# Fitting a nanobody to a DUF2188 domain

The surface this nanobody covers is built mainly from β-strands and an adjoining loop, with a helix at one edge. It offers a run of phenylalanines, flanked by aliphatic and charged side chains. It belongs to the target, a DUF2188 domain-containing protein from Fibrella aestuarina.

Target sequence: MRQKVYTVELFSSMQKWGIQLTDSDKRFPFFEFHPTQSEAVRLAREAAAVDQQKGIVARVVVKDEQGGPEQTYTYSLGT

Starting nanobody: EVQLQASGGGLVQPGGSLRLSCAASGISVSRFAMSWYRQAPGKQREVVATIQSYGITNYQDSVEGRFTISRDMAKNTVYLQMNSLKPEDTAVYFCNAERQLRGPLDYWGQGTQVTVSS

Computed backbone of the complex, before any changes:
Amino acid sequence: MRQKVYTVELFSSMQKWGIQLTDSDKRFPFFEFHPTQSEAVRLAREAAAVDQQKGIVARVVVKDEQGGPEQTYTYSLGT
Amino acid sequence: EVQLQASGGGLVQPGGSLRLSCAASGISVSRFAMSWYRQAPGKQREVVATIQSYGITNYQDSVEGRFTISRDMAKNTVYLQMNSLKPEDTAVYFCNAERQLRGPLDYWGQGTQVTVSS
Repeated sequence: MRQKVYTVELFSSMQKWGIQLTDSDKRFPFFEFHPTQSEAVRLAREAAAVDQQKGIVARVVVKDEQGGPEQTYTYSLGT
Repeated sequence: EVQLQASGGGLVQPGGSLRLSCAASGISVSRFAMSWYRQAPGKQREVVATIQSYGITNYQDSVEGRFTISRDMAKNTVYLQMNSLKPEDTAVYFCNAERQLRGPLDYWGQGTQVTVSS
């Protein structure tokens, strides 16, 4: 089953909020960077919702500024 | 119109070196994840190396330490420096530009043949 995980975390050396996408069909992660956590979360959740509509299991894992867990959104196929 | 022009392939002996070039037009290489893929006869196309929009690089295990992906922003060009070439590196190499968010895009260049004689 194809699965995607969008991890939103601060890359402090760049002072940007990164979205790391891991896709079970891809060997390498994809990265995209945004100025704020809220923008990164919005984009990741929008993408995960589209994935769910396409039958792809997705999660969005949001970390705080220190790299600790803050929130997880799950986009499963059963609903 | 987006174009990715791959070049630099050729025939080399084992242990030799080649540098592949991917000249991009219609996009900025700094705004895409730029990858080299390869496809050997009878095998599926596989990713070899990627340089992300902020310079993060990834390598397939079989090439790490031998291949280096890089880019020249002034020339809008991505390179793959291939050192210590082996016969198993023989393949057609393709340049790819990919964006996954904010309207996904996926562009491919023509292949360039790399042959490592045994």

All structures here are models, and the effects on binding are computed from them rather than measured. Residues are numbered sequentially along each chain, not by an antibody scheme. Each trial mutates the working design, the best binder so far.

## Trial 1

The binder is altered by Y54F/N58Q/L101G. In CDR2, Tyr54 rests on target Met14 and Phe33, and Asn58 on target Phe28; in CDR3, Leu101 meets target Ile19 and Glu32. The predicted grip is greatly loosened. No reliable pose emerges, and although losing the leucine side chain may be costly, the mutations cannot be judged separately.

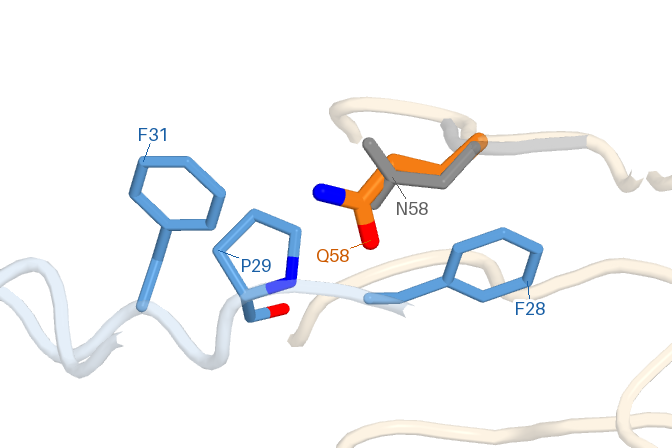
N58Q overlaid on the earlier pose, with the old side chain gray, the new one orange, and target Phe28, Pro29 and Phe31 blue. Dashes in these pictures mark polar contacts in a single prediction; the description keeps to bonds found in a majority of the models.

## Trial 2

F32Y adds a hydroxyl to a CDR1 residue with no steady target contact. The change is predicted to hurt binding. Tyr32 also stays off the target, while binder Ser53 gains contact with target Phe33, so the contacts do not explain the loss.

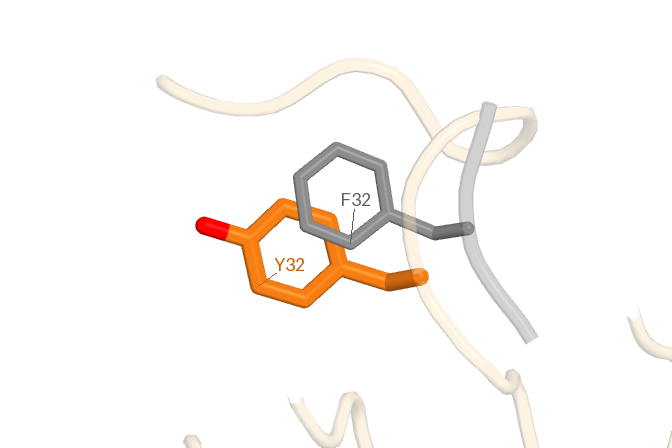
F32Y, with no target residue close enough to show.

## Trial 3

Y59D replaces a CDR2 tyrosine that only grazes target Phe28. Predicted binding strength is lower than for the working design. The variant cannot be placed confidently; perhaps the ring supports the binder's own structure.

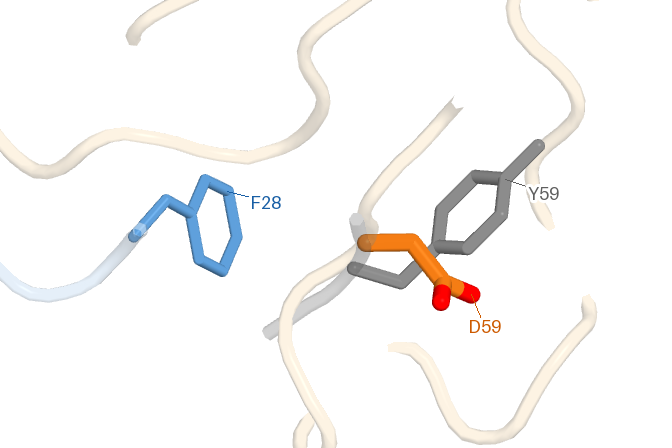
Y59D near target Phe28.

## Trial 4

The binder receives N58D/Y59W/Q100R. Asn58 and, marginally, Tyr59 touch target Phe28, while Gln100 lies against target Leu21 and Phe30. The computed outcome for binding is a steep decline. The pose is uncertain, but new charges beside these nonpolar groups are a plausible cause.

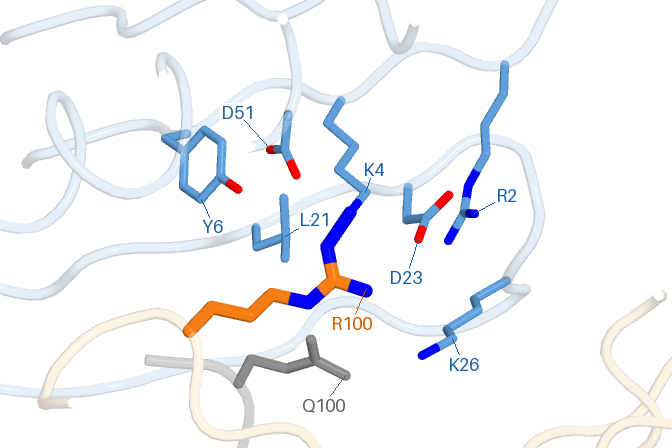
Q100R amid target residues including Tyr6, Leu21, Asp23 and Lys26.

## Trial 5

Y54N/N58Y/R102Y changes residues that touch, respectively, target Met14 and Phe33, target Phe28, and target Leu43. Bearing these mutations, the binder is expected to bind far less strongly. No dependable pose is found to suggest which matters most.

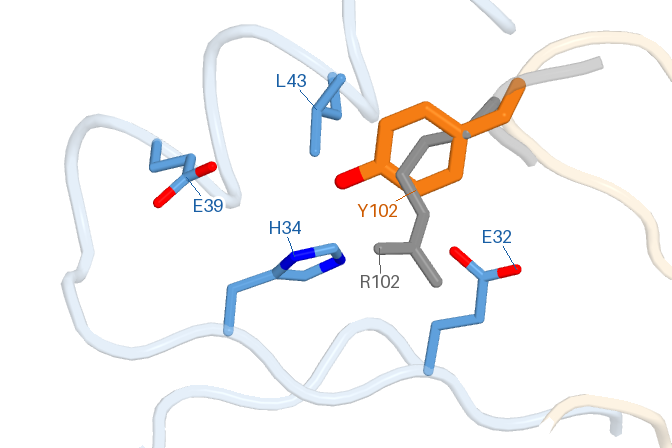
R102Y near target Glu32, His34, Glu39 and Leu43.

## Trial 6

The binder is altered by Q100P, where glutamine lies against target Leu21 and Phe30. Its modelled grip is greatly tightened, and this variant becomes the working design.

Pro100 keeps both partners. Binder Leu101 gains contact with target Phe30, while binder Gln60 leaves target Arg27. Proline's nonpolar ring probably suits this hydrophobic patch better than an amide does, and its restricted backbone may hold CDR3 in a shape ready to bind.

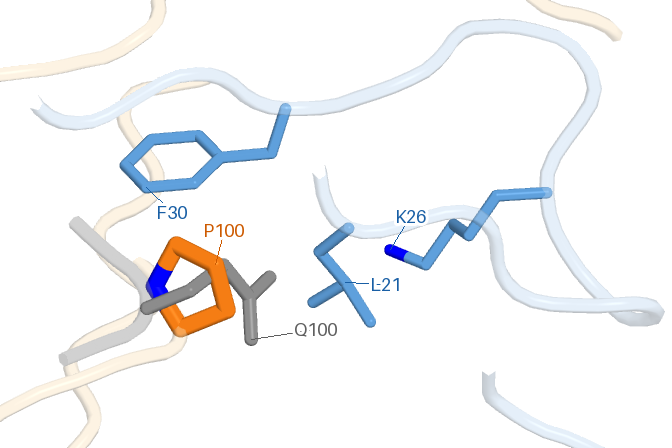
Q100P beside target Leu21, Lys26 and Phe30.

## Trial 7

P100G removes the ring that sits against target Leu21 and Phe30. The change is predicted to hurt binding badly. The variant has no well-defined pose. Glycine offers neither packing surface nor stiffness, so the result fits both proposed roles of proline.

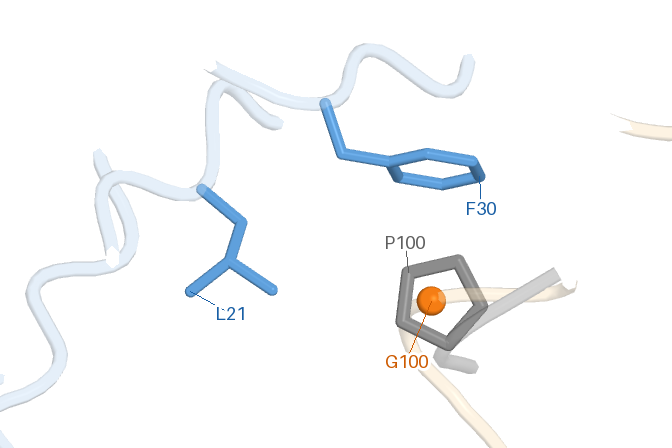
P100G beside target Leu21 and Phe30.

## Trial 8

L101P replaces a leucine that now touches target Tyr6, Ile19, Phe30 and Glu32. Computed binding strength is far lower than for the working design. The new contacts are uncertain, but proline probably lacks leucine's reach and may distort the loop.

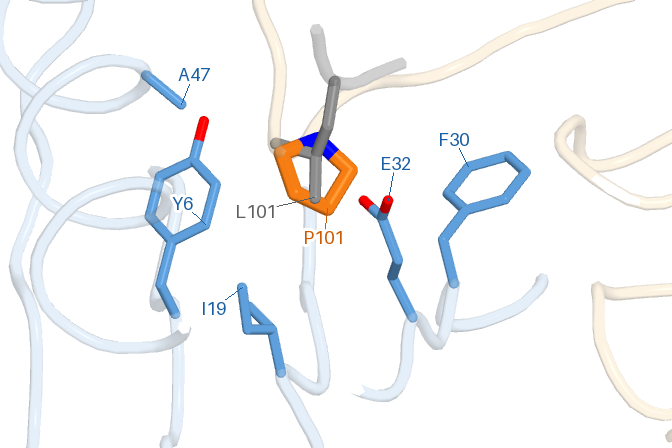
L101P among target Tyr6, Ile19, Phe30, Glu32 and Ala47.

## Trial 9

The binder receives S53Y/Y59L/R99L. Ser53 brushes target Phe31 and Phe33, Tyr59 brushes target Phe28, and Arg99 has no steady partner. The predicted outcome is a large decline.

The new residues engage the target no more than the old ones. Binder Gln60 regains target Arg27, but binder Pro100 loses target Leu21, suggesting that CDR3 sits less snugly.

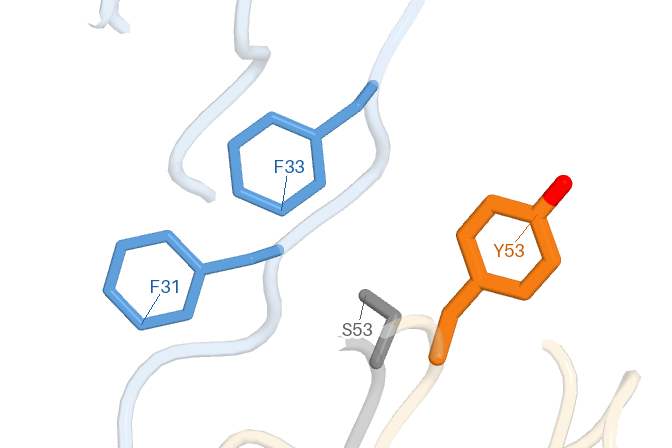
S53Y near target Phe31 and Phe33.

## Trial 10

Y54N/Y59G/R99Y removes the tyrosine resting on target Met14 and Phe33, the tyrosine skimming target Phe28, and an unengaged arginine. With these mutations, the binder is modelled to bind much less strongly.

Tyr99 meets target Phe30 and hydrogen-bonds to target Glu32, and Gly59 stays marginal. However, Asn54 keeps only target Phe33, and binder Gln52 and Ile56 lose their packing against target Phe30 and Phe31, respectively. The losses along CDR2 seem to outweigh the gain.

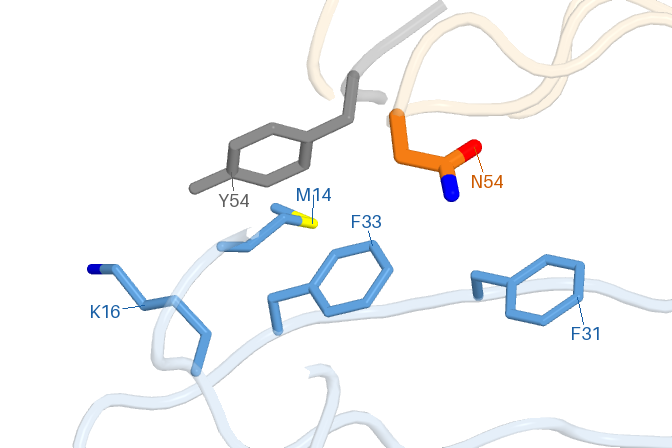
Y54N near target Met14, Lys16, Phe31 and Phe33.

## Trial 11

The binder is altered by Y54N/N58Q/R102S. Tyr54 covers target Met14 and Phe33, Asn58 meets target Phe28, and Arg102 lies on target Leu43 while forming a salt bridge with target Glu32. The predicted grip is much looser. No trustworthy pose results; losing an aromatic ring and a charge pair together may be responsible.

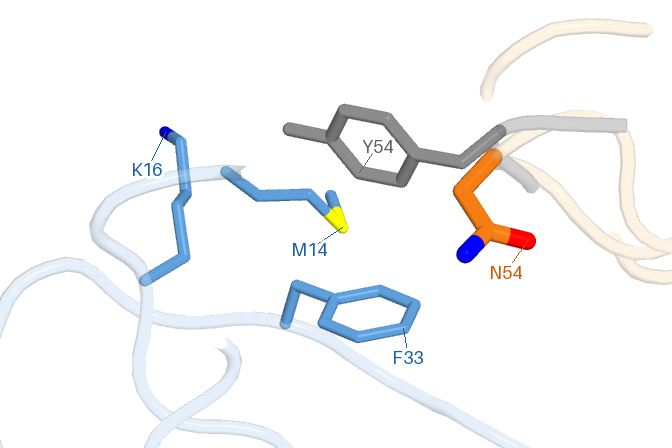
Y54N near target Met14, Lys16 and Phe33.

## Trial 12

I56V/L101R/R102F shortens the isoleucine against target Phe31 and Phe33, replaces the leucine by target Ile19 and Phe30, and removes the salt-bridge partner of target Glu32. The change is expected to hurt binding severely. The pose is unresolved, though a charge in leucine's largely nonpolar site is one likely burden.

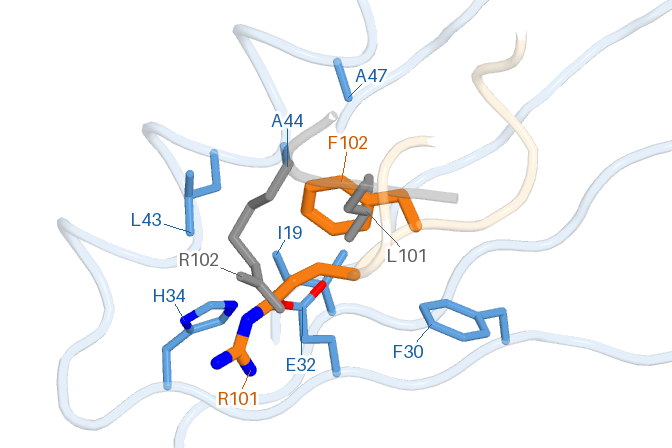
L101R/R102F amid target residues including Ile19, Phe30, Glu32 and Leu43.

## Trial 13

L101N puts an amide where leucine touches target Tyr6, Ile19, Phe30 and Glu32. Modelled binding strength falls far below that of the working design. No convincing pose appears. Since asparagine is roughly similar in shape, the loss suggests that leucine's hydrophobicity matters.

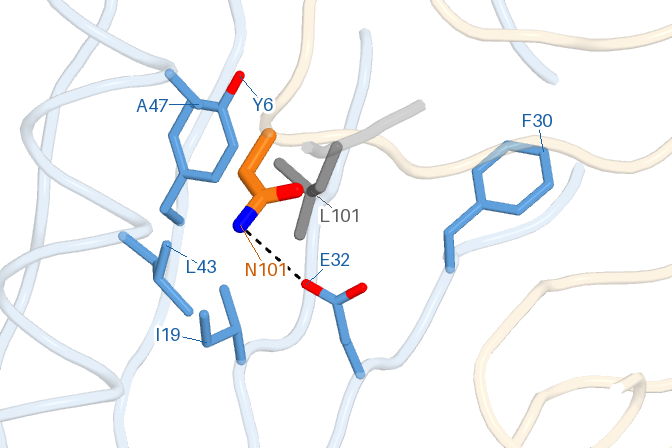
L101N amid target residues including Tyr6, Ile19, Phe30 and Glu32.

## Trial 14

The binder receives Q52F/S53W/E98W. Gln52 hydrogen-bonds to the backbone of target Pro29 and Phe31, Ser53 grazes target Phe31 and Phe33, and Glu98 forms a salt bridge with target Lys26. The computed outcome is a sharp decline. The binder cannot be placed reliably, plausibly because bulky rings cannot reproduce those polar links.

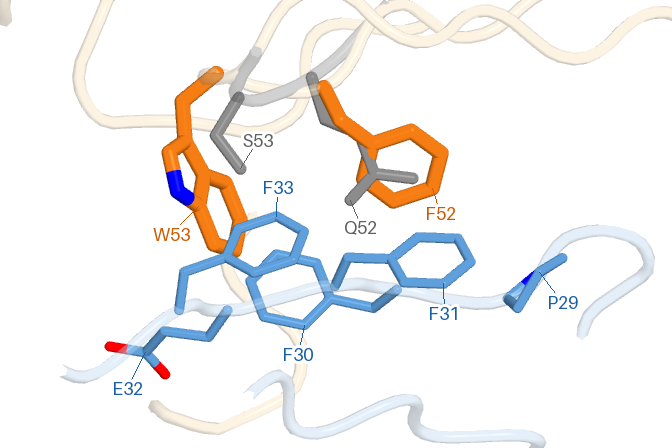
Q52F/S53W overlaid on the earlier pose, beside target Pro29 through Phe33.

## Trial 15

V29I/R31T/G55D changes CDR1 and CDR2 residues that lack steady target contacts. Bearing these mutations, the binder is predicted to bind more strongly, and all three enter the working design.

The new residues also stay off the target, but binder Ser53 now settles against target Phe33. An indirect effect on loop shape is possible, with no single mutation earning the credit.

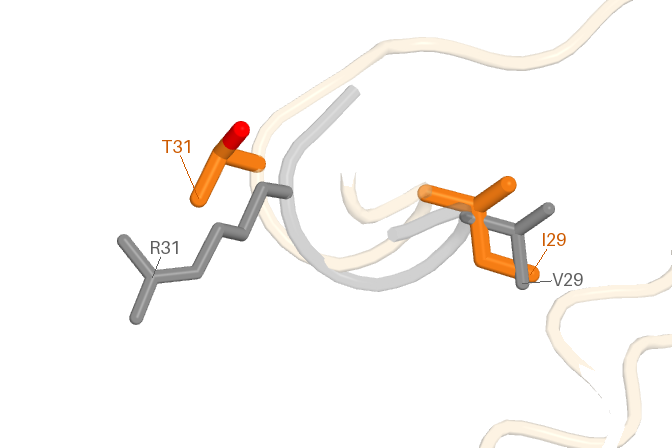
V29I/R31T, with no target residue close enough to show.

## Trial 16

The binder is altered by T50L/N58A/L101Y. Thr50 grazes target Phe28, Asn58 rests against that ring, and Leu101 meets target Tyr6, Ile19, Phe30 and Glu32. The modelled grip is loosened.

Leu50 and Ala58 both contact target Phe28. Tyr101 reaches target Leu21 and Ala47 and hydrogen-bonds to target Glu32, but gives up target Ile19. Binder Arg102 also stops packing against target Glu32. The larger ring may fit less well despite its new partners.

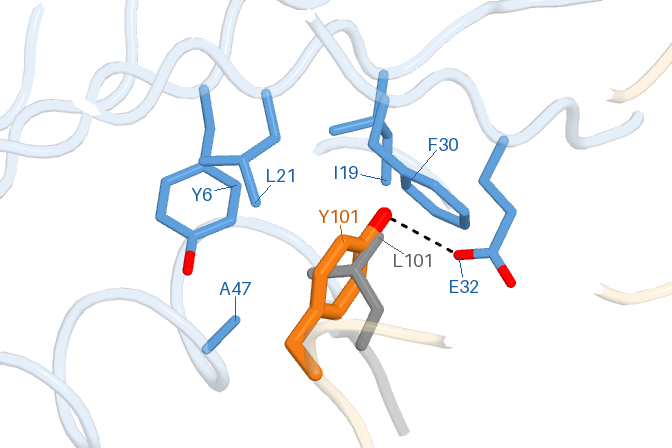
L101Y among target Tyr6, Ile19, Leu21, Phe30, Glu32 and Ala47.

## Trial 17

N58M/P104A/D106N replaces the asparagine on target Phe28 and two CDR3 residues without steady contacts. The change is predicted to help binding, and all three mutations are carried forward.

Met58 spans target Phe28, Pro29 and Phe31, and binder Thr50 closes onto target Phe28. Binder Gln52 and Arg102 lose packing against target Phe31 and Glu32, respectively, but keep their polar links. Methionine's flexible, nonpolar chain plausibly suits these rings. Ala104 and Asn106 remain off the target, though they could contribute indirectly.

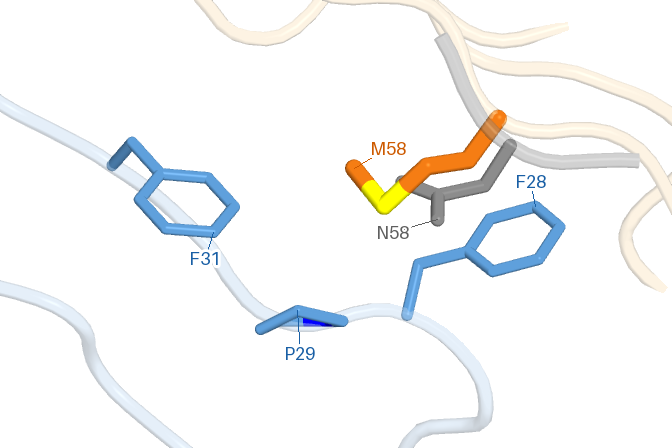
N58M beside target Phe28, Pro29 and Phe31.

## Trial 18

In A33T/Q52Y/R99K, the original Ala33 and Gln52 both touch target Phe30, with Gln52 also bonding to the target backbone, while Arg99 skims target Phe30 and Glu32. Predicted binding strength is far lower than for the working design. No clear pose is found; lost hydrogen bonds and crowding around target Phe30 are both possible causes.

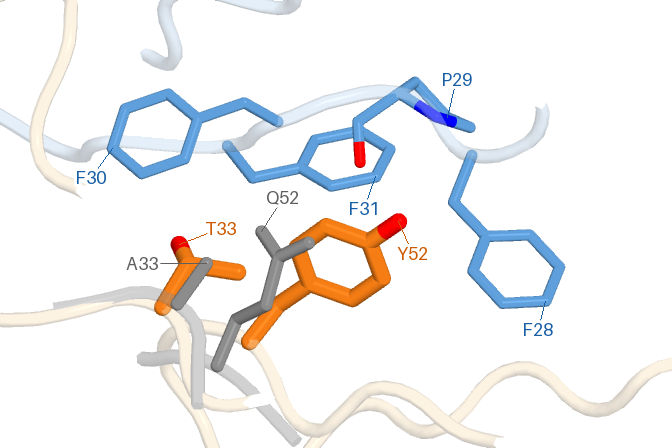
A33T/Q52Y overlaid on the earlier pose, beside target Phe28 through Phe31.

## What the target wants

The best design is that of trial 17, carrying V29I/R31T/G55D/N58M/Q100P/P104A/D106N. It is predicted to bind far better than the starting nanobody, and its interface is modelled with confidence.

Final sequence: EVQLQASGGGLVQPGGSLRLSCAASGISISTFAMSWYRQAPGKQREVVATIQSYDITMYQDSVEGRFTISRDMAKNTVYLQMNSLKPEDTAVYFCNAERPLRGALNYWGQGTQVTVSS

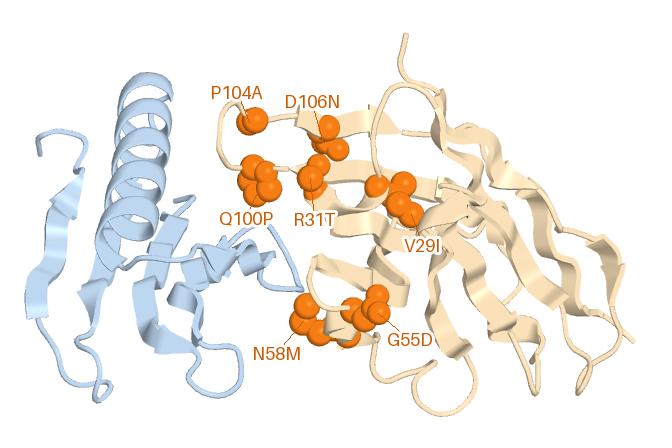
The final complex, with the target pale blue, the binder pale orange, and side chains that differ from the start as orange spheres.

The predictions favor nonpolar cover for the target's hydrophobic face. The clearest evidence, from single mutations, is for a rigid proline at binder position 100 against target Leu21 and Phe30, followed by a leucine reaching target Tyr6, Ile19 and Phe30. Combined mutations give weaker support to an aromatic residue at binder position 54, isoleucine at 56 and methionine at 58, which together cover target Phe28, Phe31 and Phe33. Binder Ala33, Val47, Thr50 and Ser53 complete the packing.

The favored design also keeps its polar anchors: binder Gln52 to the target backbone, binder Glu98 to target Lys26, and binder Arg102 to target Glu32. Variants replacing them score poorly, though always alongside other mutations. In the binder, the predictions argue against glycine at 100, proline or asparagine at 101, and casual changes to Phe32 or Tyr59, which seem to matter despite having little or no contact with the target.